User: The target is a sensor of an ECF-type sigma factor from Chitinophagaceae, possibly just one domain, and the site is a mostly helical surface. The binder is a nanobody.

Target: MTKKLLFISLFLLSVFFGTAQPGKVNKTEAIRIAFITRQLNLTPQESQKFWPVYNVYIDELKQVRKSHDEVDDEILFEETILQVRKKYRVEFKKILADDGRVNRTFTVERSFREMLRKELENRKKARQQANRYQ

Starting nanobody: QVQLQESGGGLVQAGGSLRLSCAASGTILSTAYTGWYRQAPGKERELVAGITTSGVKLYADSVKSRFTISRDNAKNTVYLQMNSLKPEDTAVYYCAAYEVTRDSRSYWGQGTQVTVSS

In silico complex, binder last:
């Protein structure tokens, strides 16, 4: 509650002062959440349980990547990522109860990046076509 | 103002044991990834053992089964139990913590020397 109220208050202050552009990071995150929710076919009840766990999982992976940047040991990095994924496979199974969707949780970030890549390609083609008719 | 303080290093004969401690202030280690690293003269720093926020433990192959990482949340301290020590384990041992936040700063202790004599 308090963190949500703080975010809302900061956003309203930004609007009143008219100086901040707070939306791009939040907009991209909202698109990512919507995409993954759809890709996993999450019900509203599953989403409420899934997203807190998934966010902690993603944060753990980021921490592991940062710790690996301090050393050059790719095998240990891959082993660590695997161990984290194995732990969270158990947690995701408790929420989703469907092995197919559980397995897909480990590929949805790649799917999201691919969706963004296709969208950029489509915008590039549309711009090229518009220029051709000038 | 995050501080990590290593202790427990020293001189030990091969086959002996040491327990390293990493006590933290200014951060809570149960909310951070904590790693033990070591560096011998003329060699690159290597990750020896790590413990994630959710308690996943990892070990380099060279220390697997001989070293055990653990966390005591009440003392805000991470330990490295080192058994069956070998001369090849001689190095300065560092603890490092990586917090969850986007600011992504790593925090390092000053290091503790471990010397294993044959």
């Amino acid at each position: 509650m308090t963190k949500k109220l703080l975010f809302i208050s900061l956003f309203l202050l930004s609007v009143f002062f008219g100086t901040a552009q707070p939306g791009k990071v939040n907009k991209t995150e909202a698109i990512r959440i919507a995409f993954i929710t759809r890709q996993l076919n999450l019900t509203p009840q599953e989403s409420q349980k899934f997203w807190p766990v998934y966010n902690v999982y993603i944060d753990e992976l980021k921490q592991v990547r940062k710790s690996h940047d301090e050393v050059d040991d790719e095998i240990l990095f891959e082993e660590t990522i695997l161990q984290v994924r194995k732990k969270y496979r158990v947690e995701f199974k408790k929420i989703l109860a469907d092995d197919g969707r559980v397995n897909r949780t480990f590929t949805v970030e790649r799917s999201f990046r691919e969706m963004l890549r296709k969208e950029l390609e489509n915008r590039k083609k549309a711009r090229q076509q518009a220029n051709r008719y000038q | 103002q995050v501080q990590l303080q290593e202790s427990g290093g020293g001189l030990v004969q091969a086959g002996g044991s040491l327990r390293l401690s990493c006590a933290a202030s200014g951060t809570i280690l149960s909310t951070a990834y904590t790693g033990w690293y070591r560096q011998a003269p003329g060699k690159e720093r290597e990750l020896v053992a790590g413990i994630t926020t959710s308690g996943v433990k990892l070990y380099a192959d060279s220390v697997k089964s001989r070293f055990t990482i653990s966390r005591d949340n009440a003392k805000n301290t991470v330990y490295l139990q080192m058994n069956s020590l070998k001369p090849e384990d001689t190095a300065v041992y560092y603890c490092a913590a990586y917090e969850v936040t986007r600011d992504s700063r790593s925090y390092w202790g000053q290091g503790t020397q471990v010397t294993v004599s044959s």

How do they meet?

Expert: All structures and binding outcomes here are computed, not measured. Numbering is sequential along each chain, rather than by an antibody scheme. The nanobody's CDR2 lies against target E60 and the stretch from L76 to K87, CDR1 and CDR3 meet Q63 and S67, and the framework covers loop residues E70 and V71.

User: If the nanobody carries T31I/A32V, does it lose grip?

Expert: Yes, its predicted grip loosens greatly, and no reliable pose emerges. Both CDR1 residues originally just graze target Q63, so their contacts don't explain the loss. The starting design remains the incumbent.

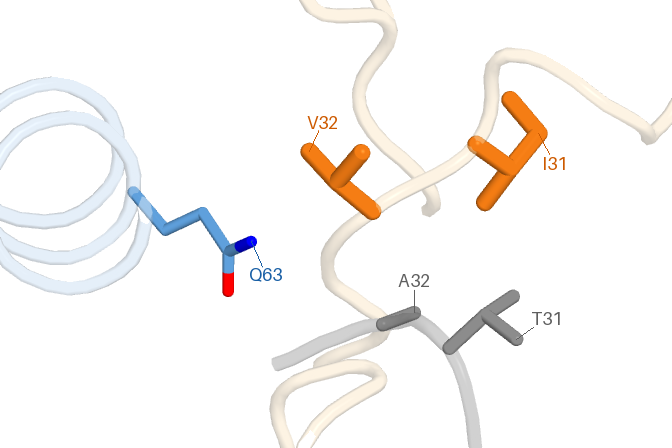
T31I/A32V near target Q63, with old side chains gray, new ones orange and target residues blue. Here and below, any dashes link polar atoms that lie close in one sampled model; some don't hold up in repeat predictions, and the text doesn't count them.

User: Does E99P/V100A tend to improve or spoil binding?

Expert: It improves predicted binding greatly and becomes the incumbent. In CDR3, position 99 still only brushes target Q63, while position 100 moves from Q63 to D59. Elsewhere, nanobody R45 gains a salt bridge to target E70, and S54 and L58 reach target Y88 and E79, respectively. Proline may stiffen the loop, and shedding a negative charge may suit this acidic site, but neither replacement is isolated.

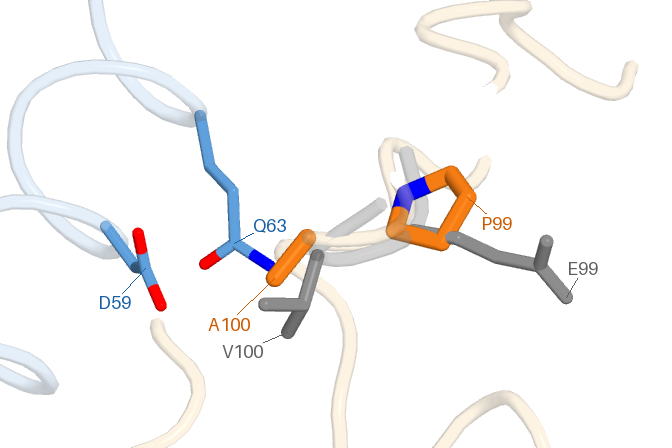
E99P/V100A beside target D59 and Q63.

User: Does the nanobody bind better with S54Y/L58E?

Expert: No, far worse in the prediction, with no dependable pose. In the incumbent's CDR2, S54 hydrogen-bonds to target E60, and L58 rests on target E79, T80 and Q83. Tyrosine may crowd the serine's spot, while glutamate may repel E79.

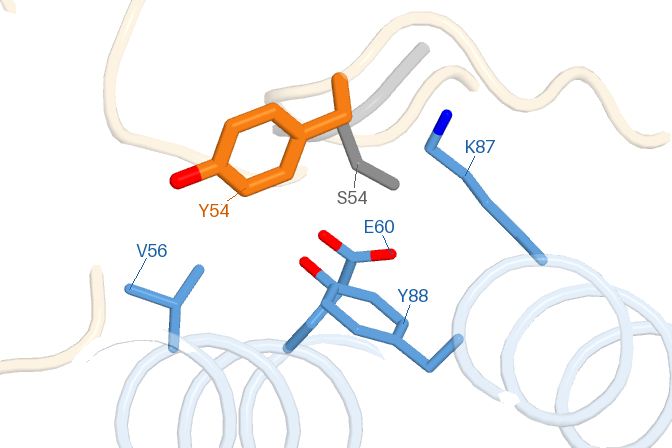
S54Y laid onto the incumbent's pose, near target E60, K87 and Y88.

User: Would Y33H/L58D loosen its grip?

Expert: Yes, the modelled grip is much weaker, and the placement uncertain. Nanobody Y33 in CDR1 normally covers target Q63, V64 and S67. Histidine offers a smaller, more polar ring, and aspartate again puts an acid near target E79. Either could be responsible.

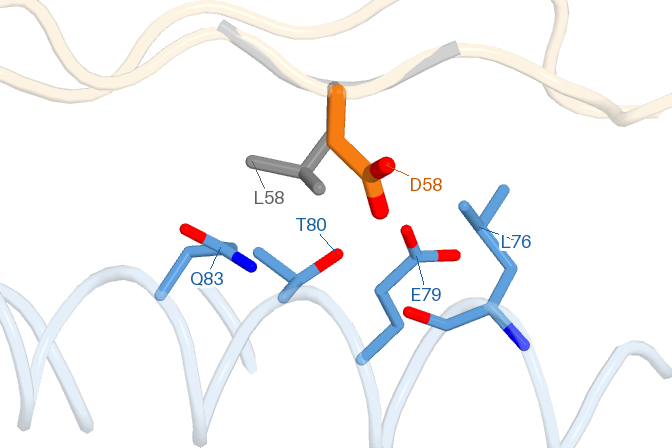
L58D laid onto the incumbent's pose, near target L76, E79, T80 and Q83.

User: Is T52E/S54D likely to help or harm binding?

Expert: It is predicted to harm it severely, leaving no convincing pose. Both original CDR2 residues hydrogen-bond to target E60. Swapping their hydroxyls for carboxylates probably turns that attraction into repulsion.

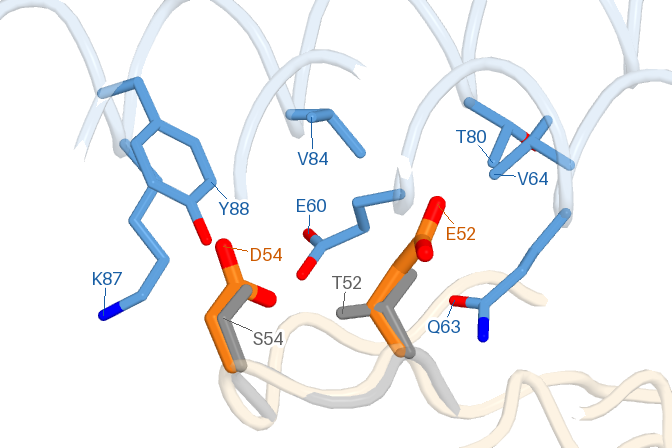
T52E/S54D laid onto the incumbent's pose, around target E60 and K87.

User: Is binding better with L58F/Y98R?

Expert: No, computed binding is far worse. F58 lies against target H68, L76 and T80, giving up E79 and Q83. In CDR3, R98 forms a salt bridge to target E70 but loses the tyrosine's packing on S67 and backbone hydrogen bond to Q63. Nanobody T31 also loses its bond to Q63. The new charge pair apparently cannot offset the disturbed fit.

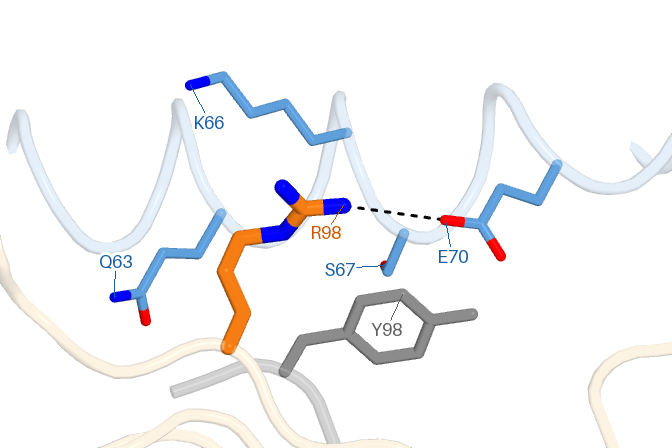
Y98R among target Q63, K66, S67 and E70.

User: Does the Y33F/T53P candidate lose grip?

Expert: No, its predicted grip tightens, making it the incumbent. F33 keeps the ring against target Q63 and S67, though not V64. In CDR2, P53 trades threonine's hydrogen bond to Q63 for packing against target E60 and Q63. Nanobody S54 gains a backbone bond to target K87, and L58 shifts from target E79 to L76. Proline may steady the loop, though the gain belongs to the pair.

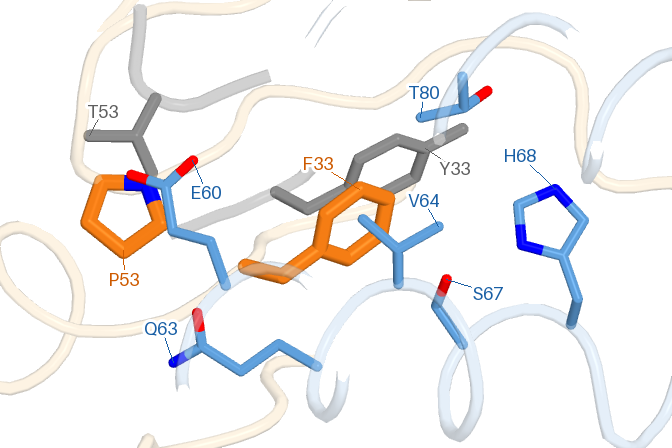
Y33F/T53P facing target E60, Q63, V64 and S67.

User: Does Y98F/R102S improve or spoil binding?

Expert: It seems to do neither in the prediction, so the incumbent stays. F98 preserves the backbone bond to target Q63 and the packing on K66 and S67, and adds E70, suggesting the hydroxyl is dispensable. CDR3's R102 only skims target K66, and serine makes no lasting contact.

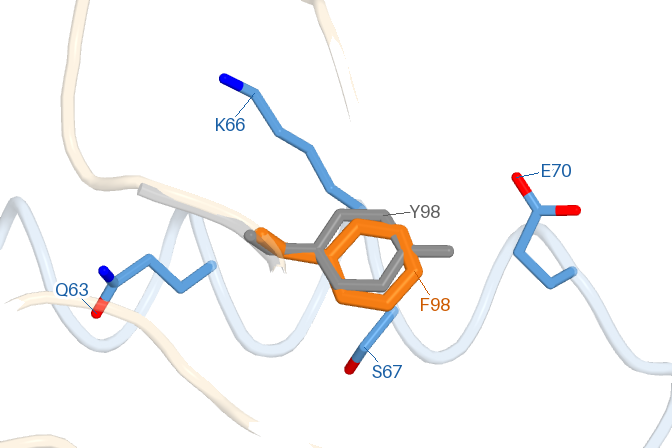
Y98F beside target Q63, K66, S67 and E70.

User: Does it bind better with L58Y/Y98E?

Expert: No, it is expected to bind far worse. Y58 retains target L76 and T80 and hydrogen-bonds to S67. E98 keeps the tyrosine's contacts and adds a salt bridge to target K66. These contacts don't explain the decline; extra bulk at 58 or the missing ring at 98 might.

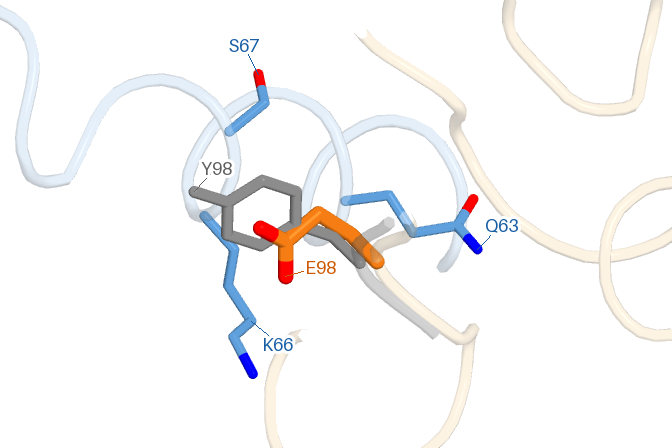
Y98E near target Q63, K66 and S67.

User: Would F33S/Y98D cost it grip?

Expert: Yes, the predicted grip weakens sharply. S33 hydrogen-bonds to target Q63 but no longer covers S67. D98 retains only target K66, and framework L47 loses target H68. Removing both rings probably leaves this helix poorly covered.

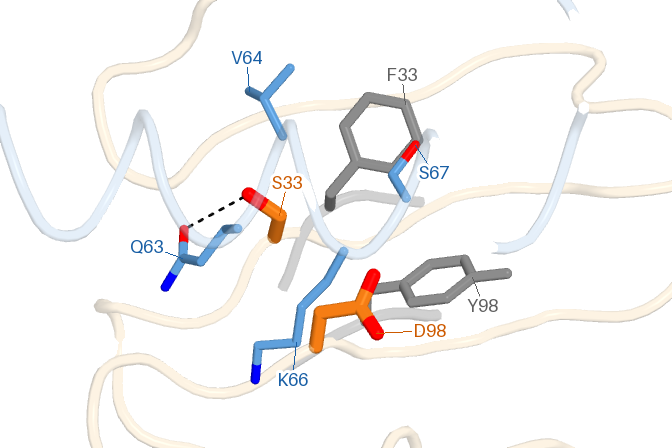
F33S/Y98D opposite target Q63, K66 and S67.

User: Does T52Y/Y98T tend to strengthen or weaken binding?

Expert: It weakens modelled binding greatly. Y52 loses threonine's hydrogen bond to target E60, spreads across Q63, V64 and T80, and bonds to S67. T98 keeps only the backbone bond to target Q63. The nanobody shifts, perhaps pushed by the bulkier residue 52, and framework Y37 loses target S67 and V71.

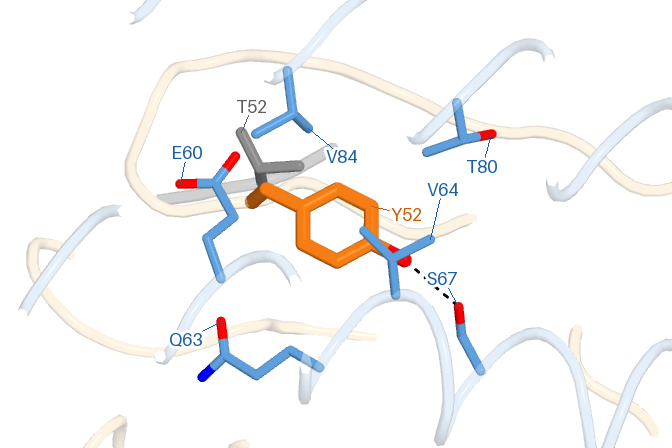
T52Y among target E60, Q63, V64, S67 and T80.

User: Is binding any better with L58G/T101S?

Expert: No, it is predicted to be about the same, and the incumbent stays. Glycine scarcely reaches target L76 and T80, where leucine packs. CDR3 position 101 goes from no stable contact to brushing target K66. Leucine's packing therefore looks dispensable.

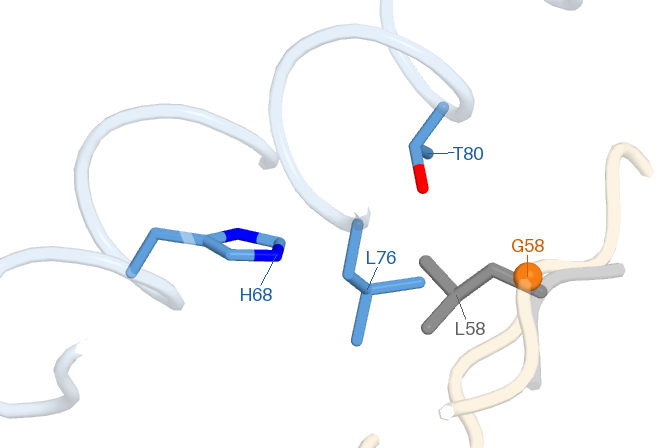
L58G near target H68, L76 and T80.

User: Does P53V/S54K loosen the grip?

Expert: Yes, drastically in the prediction, with no trustworthy pose. The candidate removes both the proline against target E60 and Q63 and the serine hydroxyl that bonds to E60. Lysine could in principle pair with E60, but may be too long here and too near target K87.

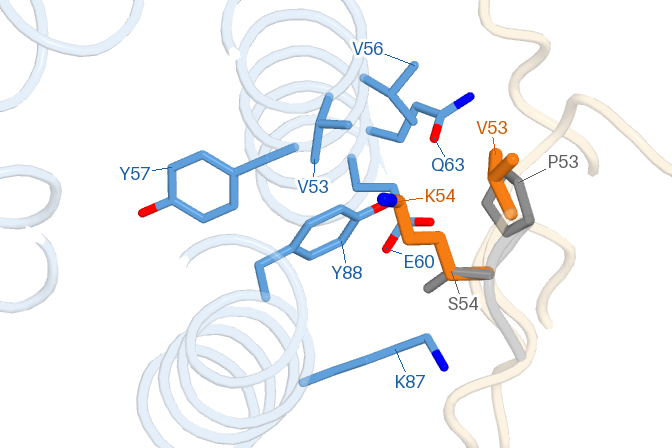
P53V/S54K laid onto the incumbent's pose, near target E60, Q63, K87 and Y88.

User: Does S54V/Y98F improve binding or spoil it?

Expert: It lowers predicted binding, though less drastically. V54 packs against target E60, K87 and Y88 and keeps the backbone bond to E60, but loses the side-chain bond to E60 and backbone bond to K87. F98 gains target E70 and loses its bond to Q63. Since Y98F is tolerated alongside R102S, valine is the likelier cause.

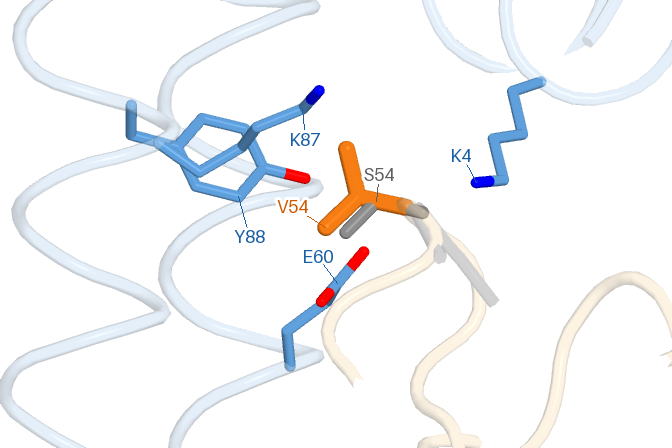
S54V beside target E60, K87 and Y88.

User: Does the nanobody bind better with A32Y/Y98F?

Expert: No, computed binding is about the same, so the incumbent stays. Despite its size, Y32 just grazes target Q63, as alanine does. F98 again covers target K66, S67 and E70 without the bond to Q63. Nanobody P99 and A100 gain packing, while S54 loses its backbone bond to target K87.

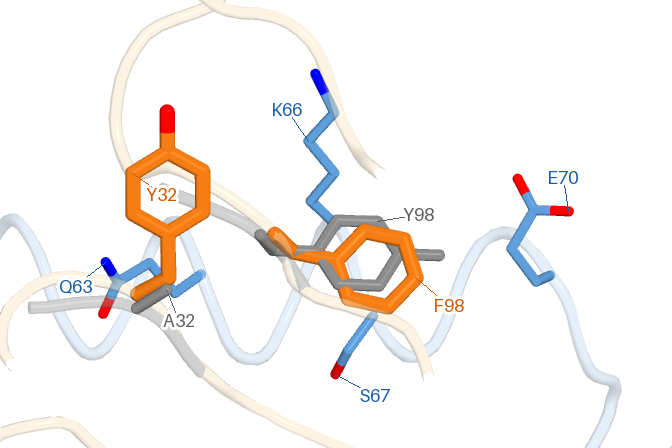
A32Y/Y98F near target Q63, K66, S67 and E70.

User: Which design comes out best overall?

Expert: The one carrying Y33F/T53P/E99P/V100A. It is predicted to bind far better than the start, with moderate confidence in its interface.

Final nanobody: QVQLQESGGGLVQAGGSLRLSCAASGTILSTAFTGWYRQAPGKERELVAGITPSGVKLYADSVKSRFTISRDNAKNTVYLQMNSLKPEDTAVYYCAAYPATRDSRSYWGQGTQVTVSS

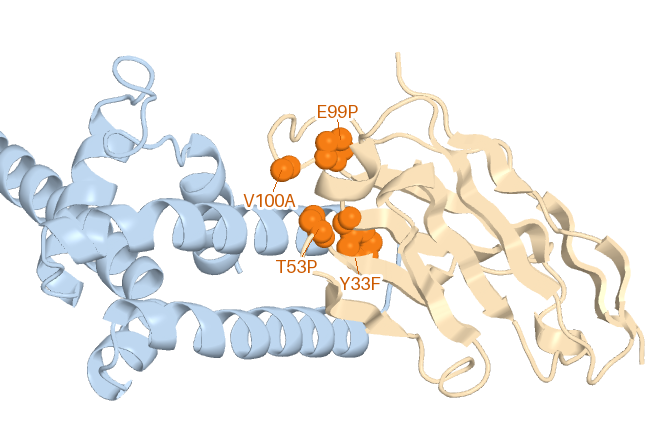
The final complex, with the target pale blue, the nanobody pale orange and changed side chains as orange spheres.

User: What does this target want from a binder?

Expert: The predictions favor small hydroxyl residues at nanobody 52 and 54, bonding to target E60, with proline between them. They favor aromatic rings at 33 and 98 over the target's Q63 to S67 stretch, and proline with alanine at 99 and 100. Nanobody V56 supplies nonpolar packing against target Q83, V84 and K87. In the framework, Y37 and L47 cover target V71, while R45 and K64 pair with target E70 and E79. None of those five is varied, so their importance is inferred from contacts.

The predictions disfavor bulk or charge at 52 and 54, acids or aromatics at 58, where leucine or glycine suffices, and losing the ring at 98, even for a salt bridge. Because every candidate pairs two replacements, these preferences for individual positions remain inferences.